The target is an ester cyclase from Halobacteria.

Target sequence: MQASVVGTNVTEEREPMAATEETNKQLVRRSNDEIWGDGNLDIIEGYVADDYVEHNAASPQTIHGPEGYKENVQIVRSAFPDLEVTTEDVIAEDDKVVTRYTLRGTHEGELMGIEPTGKTIEVQGISIGRFEDETVVEGWSVIDMMSMMQQLGIVETPG

Starting nanobody, numbered sequentially along the chain: QVQLQESGGGLVQAGGSLRLSCAASGRTSDINTIGWFRQAPGKEREFVTAIFLSLGVTNYADSVKGRFTISRDNAKNTAYLQMNSLKPEDTAVYYCAGSNQFVIKSVEYVDYWGQGTQVTVSS

In silico complex, binder last:
């Protein structure tokens, strides 16, 4: 067996981690642009792990797997057919990517019991994705839901 | 599945108050919103009020604004309806309603119903 220890250095092990972090950031940008922005659902099966779980601060239910991910995308895009996602910041460390983004759209379809209002929204969100082998395996998301409800005109003033 | 159990109904004189409770049990992770609908004899079931559990956002039918207050205790999976300044027109069976939707202003958005509790307001 070759056993040349002299030819090995520590920096080679760090290059795969840095390249992994950069690849994961590119995957998130692609997801924002192609899945959420363009509505390309075909790439979800290769991006989202079969055992994917997403935790959402606005809902006690978790999103599961590629089918749950697709359903969520479809709900949001049917409510806002002109949805645009702007990636504001993307930060990666180890297997996690943190993204700050802005959602814009016109409320032209039903959104979780809210009939179309015709109003536009501009709301910020932050998400964390955990990656394995170029697929997202776990996610955490928070969107400014109160601001969205206020912009849609459905939040009532406290009486 | 989810079970909703109402309590607190009864007979009260006009101008009086009642407090209804709705306790949710079972797969409560399926519920984002709890509220009340009511049905008077010979009328359709109508929206009264609802609360979006995670944010505490409320909405009320115009006929009850200022008199009714909905609240929740998420640790107990329970919503409360405080009914003040009651009128004979408030007489109805009050049904707790649960849904995975964010807003439930009509019956088609309701996923789970309680069995109802009678509220009778005498003149």
């Amino acid at each position: 067996m070759q056993a040349s220890v002299v030819g090995t250095n520590v920096t080679e092990e760090r290059e795969p981690m840095a390249a992994t972090e950069e690849t994961n950031k590119q995957l998130v940008r692609r997801s924002n642009d192609e899945i959420w922005g363009d509505g390309n659902l075909d790439i979800i099966e290769g991006y989202v792990a079969d055992d994917y779980v997403e935790h959402n601060a606005a809902s006690p239910q978790t999103i599961h797997g590629p089918e749950g991910y697709k359903e969520n995308v479809q709900i949001v895009r049917s409510a806002f057919p002109d949805l645009e996602v702007t990636t504001e910041d993307v930060i990666a460390e180890d297997d996690k990517v943190v993204t700050r983004y802005t959602l814009r759209g016109t409320h032209e379809g039903e959104l979780m019991g809210i009939e179309p209002t015709g109003k536009t929204i501009e709301v910020q969100g932050i998400s964390i994705g955990r990656f394995e082998d170029e697929t997202v395996v776990e996610g955490w998301s928070v969107i400014d839901m109160m601001s969205m409800m206020q912009q849609l005109g459905i939040v009532e003033t406290p009486g | 599945q989810v079970q909703l159990q109402e309590s607190g109904g009864g007979l009260v004189q006009a101008g009086g108050s009642l407090r209804l409770s709705c306790a949710a049990s079972g797969r409560t992770s399926d519920i984002n919103t709890i509220g009340w609908f009511r049905q008077a004899p010979g009328k359709e079931r109508e929206f009264v009020t609802a609360i979006f559990l995670s944010l505490g956002v409320t909405n009320y039918a115009d006929s009850v604004k200022g008199r009714f207050t909905i609240s929740r205790d998420n640790a107990k999976n329970t919503a409360y309806l405080q009914m003040n300044s009651l009128k004979p027109e408030d007489t109805a069976v009050y049904y707790c309603a649960g849904s995975n939707q964010f807003v439930i202003k009509s019956v088609e958005y309701v996923d789970y119903w309680g069995q109802g509790t009678q509220v009778t307001v005498s003149s």

Nothing here is measured in the lab: the structures and all effects on binding are a model's predictions.

Problem: What does the swap T58→R, in the nanobody's CDR2 loop, do to binding?

Solution: Predicted affinity falls. Neither threonine nor arginine makes a lasting contact with the target, so the effect may be indirect. Elsewhere, binder V57 loses its contact with target M146, while binder N32 gains one with target P60. The starting nanobody remains the template, the best design so far and the base for further swaps.

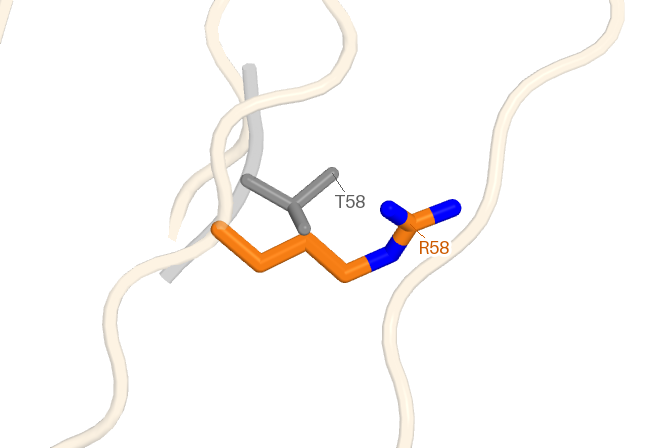
T58→R has no target residue near enough to draw; close-ups show the old side chain in gray, the new one in orange and target residues in blue. The close-ups each come from a single predicted structure, whose polar contacts are dashed; the description keeps to bonds found in a majority of the models.

Problem: How does a design with both D30→Q in CDR1 and N59→F in CDR2 fare?

Solution: It is predicted to bind more tightly. Binder D30 hydrogen bonds to target Q61, which the new glutamine only grazes. Binder N59 has no stable partner, whereas phenylalanine rests against target I154. The added hydrophobic contact plausibly outweighs the lost hydrogen bond, though the two effects cannot be separated here. Both swaps enter the template.

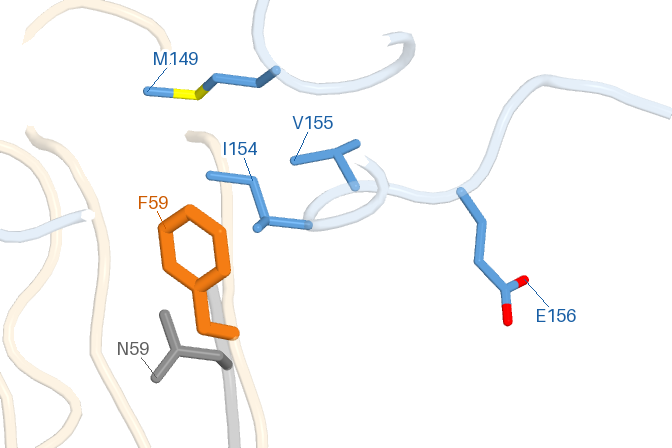
N59→F is shown with target M149, I154, V155 and E156.

Problem: What happens when Y109→K puts a positive charge in CDR3?

Solution: Predicted affinity is about the same. The tyrosine lies against target E110, G113 and E115 and hydrogen bonds to E115. Lysine keeps the G113 contact and forms salt bridges with both glutamates. Charged groups must shed water to pair up, which may explain the even trade. The template keeps Y109.

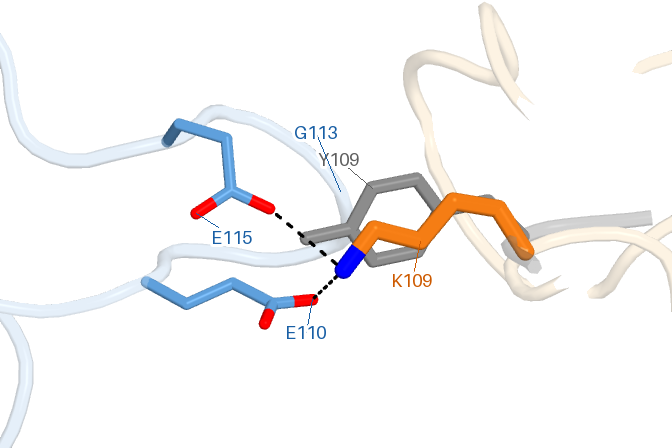
Y109→K appears beside target E110, G113 and E115.

Problem: What comes of placing isoleucine in both CDR2 and CDR3, with F52→I and Q101→I?

Solution: The design is predicted to bind worse and is set aside. Binder I52 still meets target M149, as the phenylalanine does. Binder I101 keeps target M112 but gives up glutamine's packing against G113 and the hydrogen bond to its backbone, although binder V103 now reaches that glycine. Isoleucine branches close to the backbone and could fit awkwardly at either position.

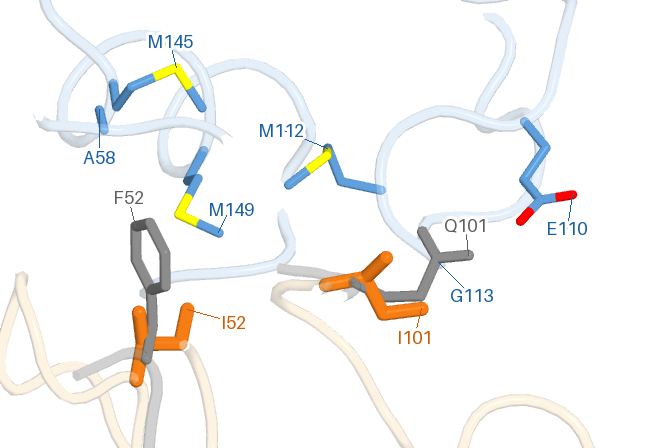
F52→I and Q101→I are drawn with target residues including M112, G113, M145 and M149.

Problem: How does the single CDR2 swap F52→N turn out?

Solution: Predicted affinity falls sharply. The phenylalanine ring sits against target M149, while asparagine finds no lasting contact. Methionine's flexible, sulfur-containing side chain pairs well with aromatic rings, and a small polar amide is probably a poor substitute. F52 stays.

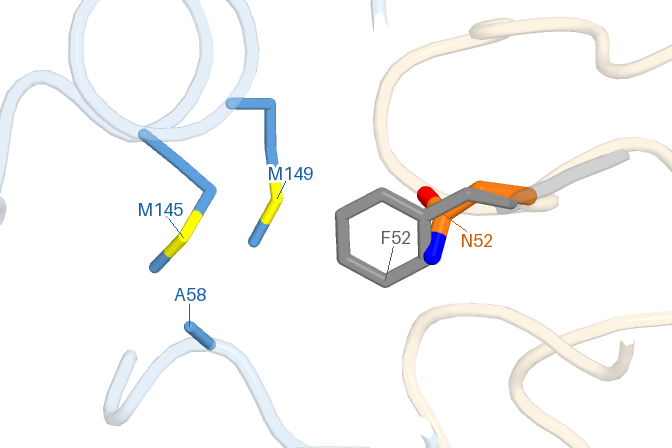
F52→N is shown near target A58, M145 and M149.

Problem: What if F59→L exchanges one hydrophobic CDR2 side chain for another?

Solution: This design is predicted to bind far more weakly. Binder F59 leans on target I154, but with leucine the model cannot place the nanobody reliably, so there are no new contacts to read. The ring's reach may matter, yet the starting design docks with asparagine here, and the contacts leave the size of the drop unexplained. The template retains F59.

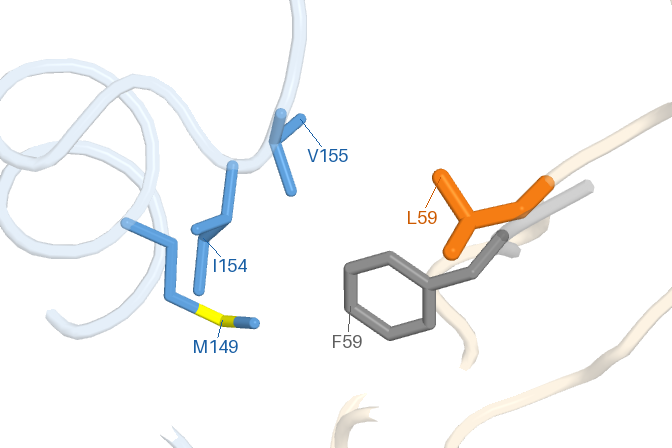
F59→L appears with target M149, I154 and V155.

Problem: Does Q101→L in CDR3 change the prediction?

Solution: Predicted affinity holds roughly level, and the template is unchanged. Leucine lies against target M112 and G113, as glutamine does, but cannot hydrogen bond to the G113 backbone. That bond seems dispensable, or else nonpolar packing makes up for it.

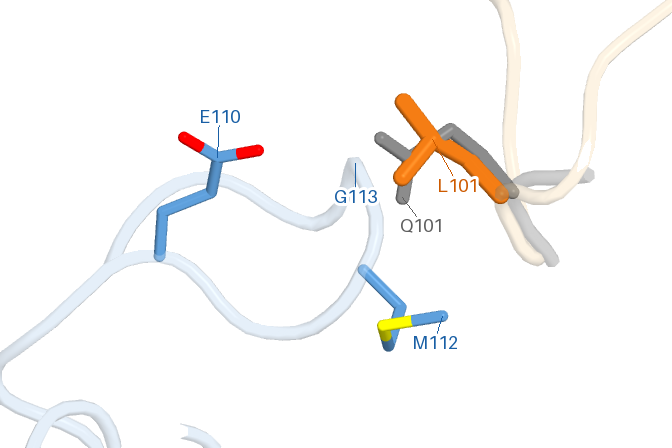
Q101→L is drawn beside target E110, M112 and G113.

Problem: What is the effect of S54→W in CDR2?

Solution: Predicted affinity decreases. Serine touches target A58 and hydrogen bonds to its backbone. Tryptophan touches both target A57 and A58, and the hydrogen bond moves to the A57 backbone. The wider contact does not explain the loss, though such a large ring may be hard to accommodate against this loop. S54 is kept.

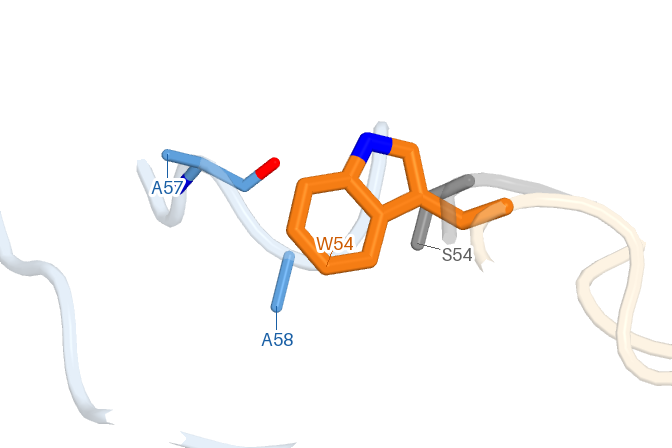
S54→W is shown with target A57 and A58.

Problem: Where does Q101→M in CDR3 leave the design?

Solution: Predicted affinity rises, and M101 joins the template. Methionine preserves glutamine's packing against target M112 and G113 without the hydrogen bond. Leucine has the same partners and brings no gain, so the contacts alone do not account for the difference. Perhaps an unbranched, flexible, nonpolar chain follows the loop's surface more closely.

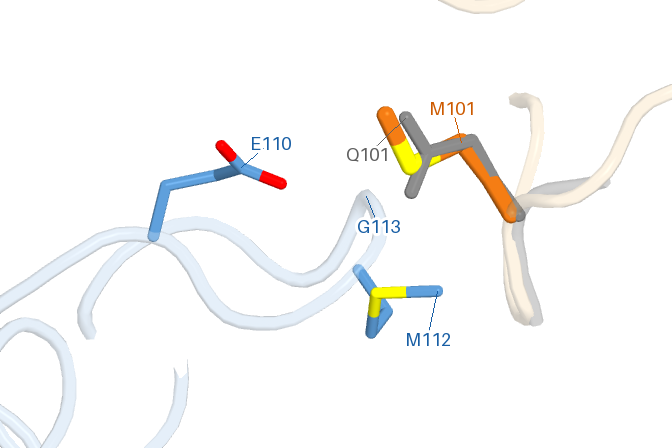
Q101→M appears next to target E110, M112 and G113.

Problem: How do L55→Y in CDR2 and Y109→F in CDR3 perform together?

Solution: The pair is predicted to bind much worse, and neither swap is kept. Binder Y55 meets target M145 and M146, just as leucine does. Binder F109 lacks the hydroxyl that bonds to target E115 and only skims E110 and G113, where tyrosine packs. The nanobody also shifts on the target. Extra bulk at 55, the lost bond at 109, or both could be responsible.

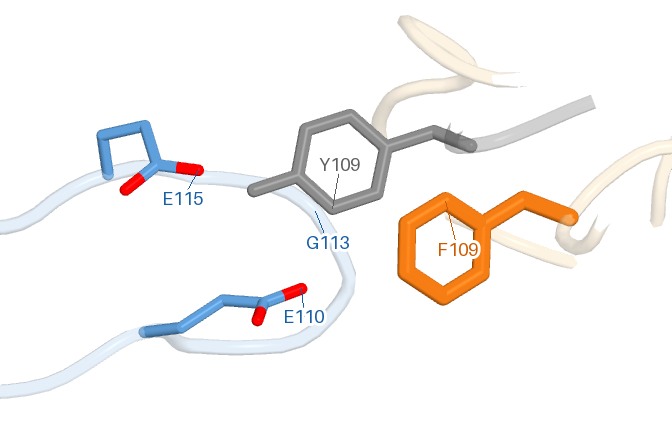
Y109→F is drawn with target E110, G113 and E115.

Problem: What does S29→L do in CDR1?

Solution: The nanobody is predicted to bind more weakly. Both residues rest on target P60, but with leucine a hydrogen bond between the backbones of binder residue 29 and target Q61 disappears. Leucine may nudge the loop, which is one way a side chain can affect a bond it takes no part in. The template keeps S29.

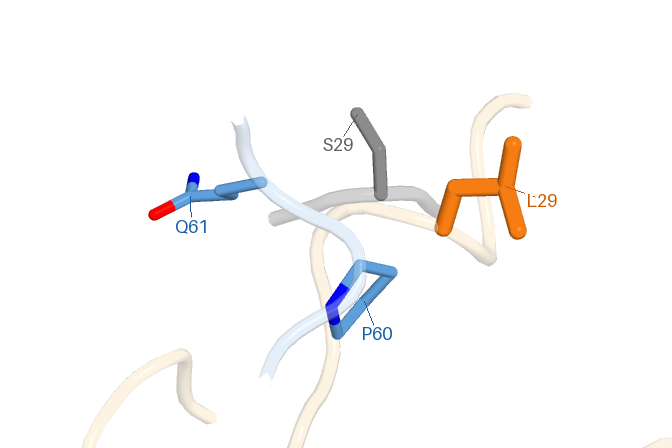
S29→L is shown beside target P60 and Q61.

Problem: What follows when F102→W enlarges an aromatic ring in CDR3?

Solution: Predicted affinity increases. Phenylalanine contacts target M112, M145 and M149, and its backbone hydrogen bonds to that of M112. Tryptophan retains all of this and also reaches target L111 and M148. The larger ring appears to fill more of the hydrophobic space between the target's loop and helix. W102 is carried into the template.

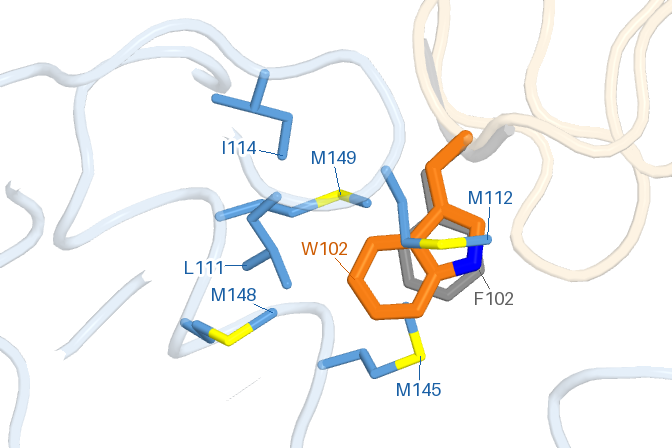
F102→W appears among target L111, M112, I114, M145, M148 and M149.

Problem: How does the design respond when S29→G removes a CDR1 side chain?

Solution: Predicted affinity is essentially unchanged, so S29 remains. Serine sits against target P60, while glycine only brushes P60 and Q61. Binder V57 and F59 also lose their contacts with target V155 and I154, respectively. The contacts do not reveal why these losses cost so little.

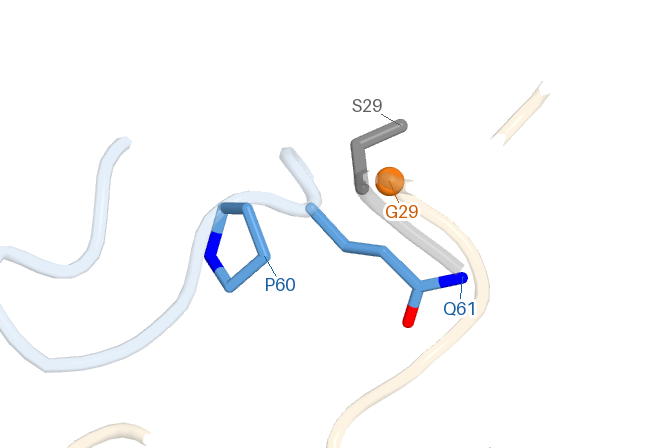
S29→G is drawn near target P60 and Q61.

Problem: What about W102→V in CDR3?

Solution: Valine is predicted to bind worse. It keeps the backbone hydrogen bond with target M112 and still touches M112 and M145, but it loses L111, M148 and M149. Binder F59 also parts from target I154. This supports the idea that the space rewards a large side chain, and W102 stays.

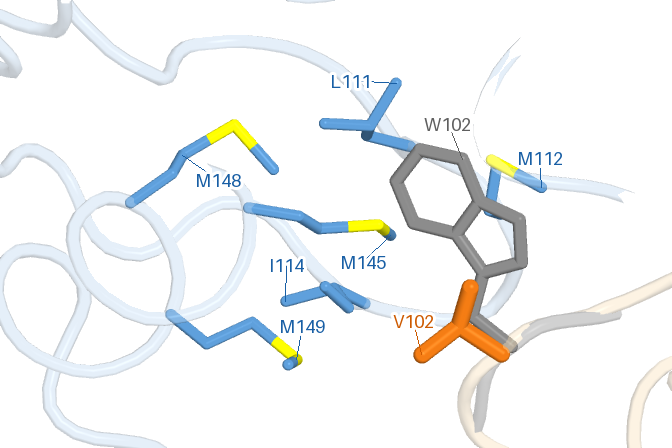
W102→V is shown with target L111, M112, I114, M145, M148 and M149.

Problem: What does the CDR3 swap Y109→N bring?

Solution: The design is predicted to bind about as well as the template, which keeps Y109. Asparagine makes only glancing contact with target E110 and G113, where tyrosine packs, and loses the hydrogen bond to E115. Those interactions seem to contribute little. This casts suspicion on L55→Y in the earlier pair, although neither of those swaps is tested alone.

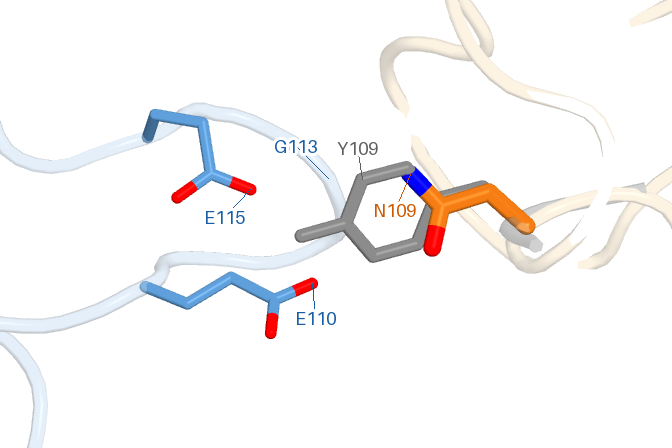
Y109→N appears alongside target E110, G113 and E115.

Problem: How does F52→G in CDR2 affect binding?

Solution: Predicted affinity decreases steeply. In this template, binder F52 lies against target M145 and M149, and glycine holds on to neither. Binder S29 and V57 also lose target P60 and M146, respectively, while binder N32 picks up P60. As with asparagine, removing the ring probably leaves the methionine patch poorly covered. F52 is retained.

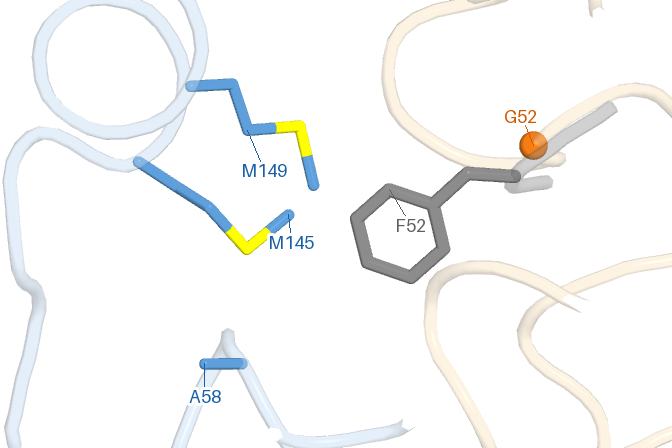
F52→G is drawn with target A58, M145 and M149.

Problem: What results from swapping two CDR3 neighbors, M101→H and W102→M?

Solution: Predicted affinity falls, and the template stands. Histidine keeps position 101 against target M112 and G113. Binder M102 preserves the backbone hydrogen bond and the contacts with target M112 and M145, but misses L111, M148 and M149. Binder F52 also loses target M145. The resemblance to valine at 102 points to the missing tryptophan, though histidine may contribute too.

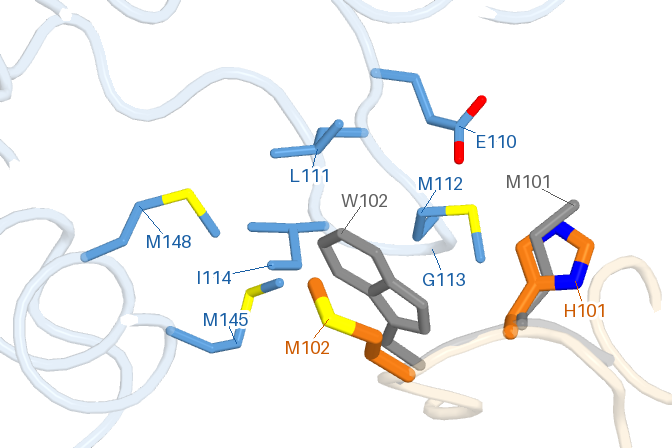
M101→H and W102→M are shown with target residues including L111, M112, G113, M145 and M148.

Problem: What happens with S29→Y in CDR1?

Solution: Predicted affinity hardly moves, and the swap is not adopted. Serine rests on target P60, whereas tyrosine makes only faint contact with P60 and Q61. Since both glycine and tyrosine are tolerated, size alone is unlikely to explain leucine's result on the earlier template.

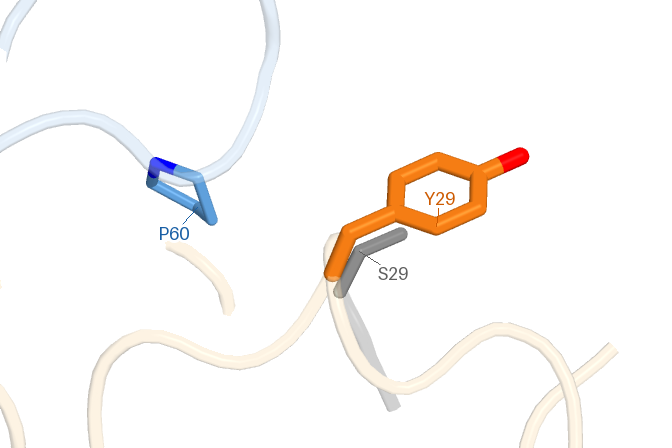
S29→Y appears beside target P60.

The best design overall carries D30→Q, N59→F, Q101→M and F102→W. It is predicted to bind far more tightly than the starting nanobody, and its interface is modeled with confidence.

Final sequence: QVQLQESGGGLVQAGGSLRLSCAASGRTSQINTIGWFRQAPGKEREFVTAIFLSLGVTFYADSVKGRFTISRDNAKNTAYLQMNSLKPEDTAVYYCAGSNMWVIKSVEYVDYWGQGTQVTVSS

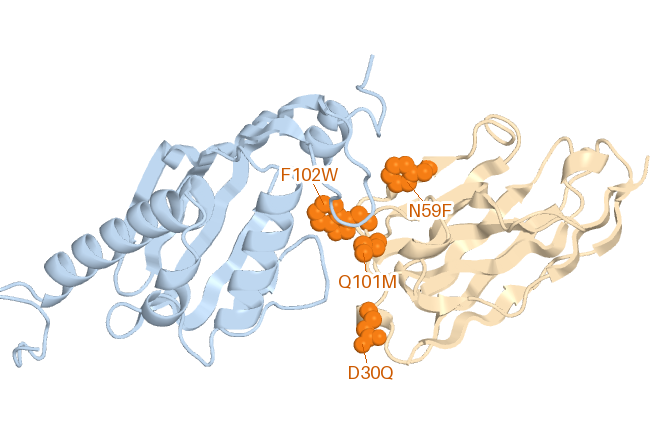
The final complex shows the target in pale blue and the binder in pale orange, with side chains that differ from the start as orange spheres.

For this target, the predictions favor a binder that covers a methionine-rich surface with aromatic and other nonpolar side chains. In CDR3, tryptophan is the best residue tried at 102, spanning target L111 and M112 in the loop and M145, M148 and M149 in the helix. Methionine is preferred at binder position 101, and the backbones of binder W102 and V103 hydrogen bond to target M112. In CDR2, the predictions favor phenylalanine at 52, against target M145 and M149, and at 59, against target I154. Binder L55 and V57 complete the hydrophobic cover.

The side chains at binder positions 29 and 109 appear to matter less: several swaps there are neutral, and even new salt bridges bring no predicted gain. The predictions argue most strongly against small or polar residues at binder position 52, leucine at 59, and L55→Y combined with Y109→F. They also disfavor a smaller side chain at 102, tryptophan at 54, arginine at 58 and leucine at 29.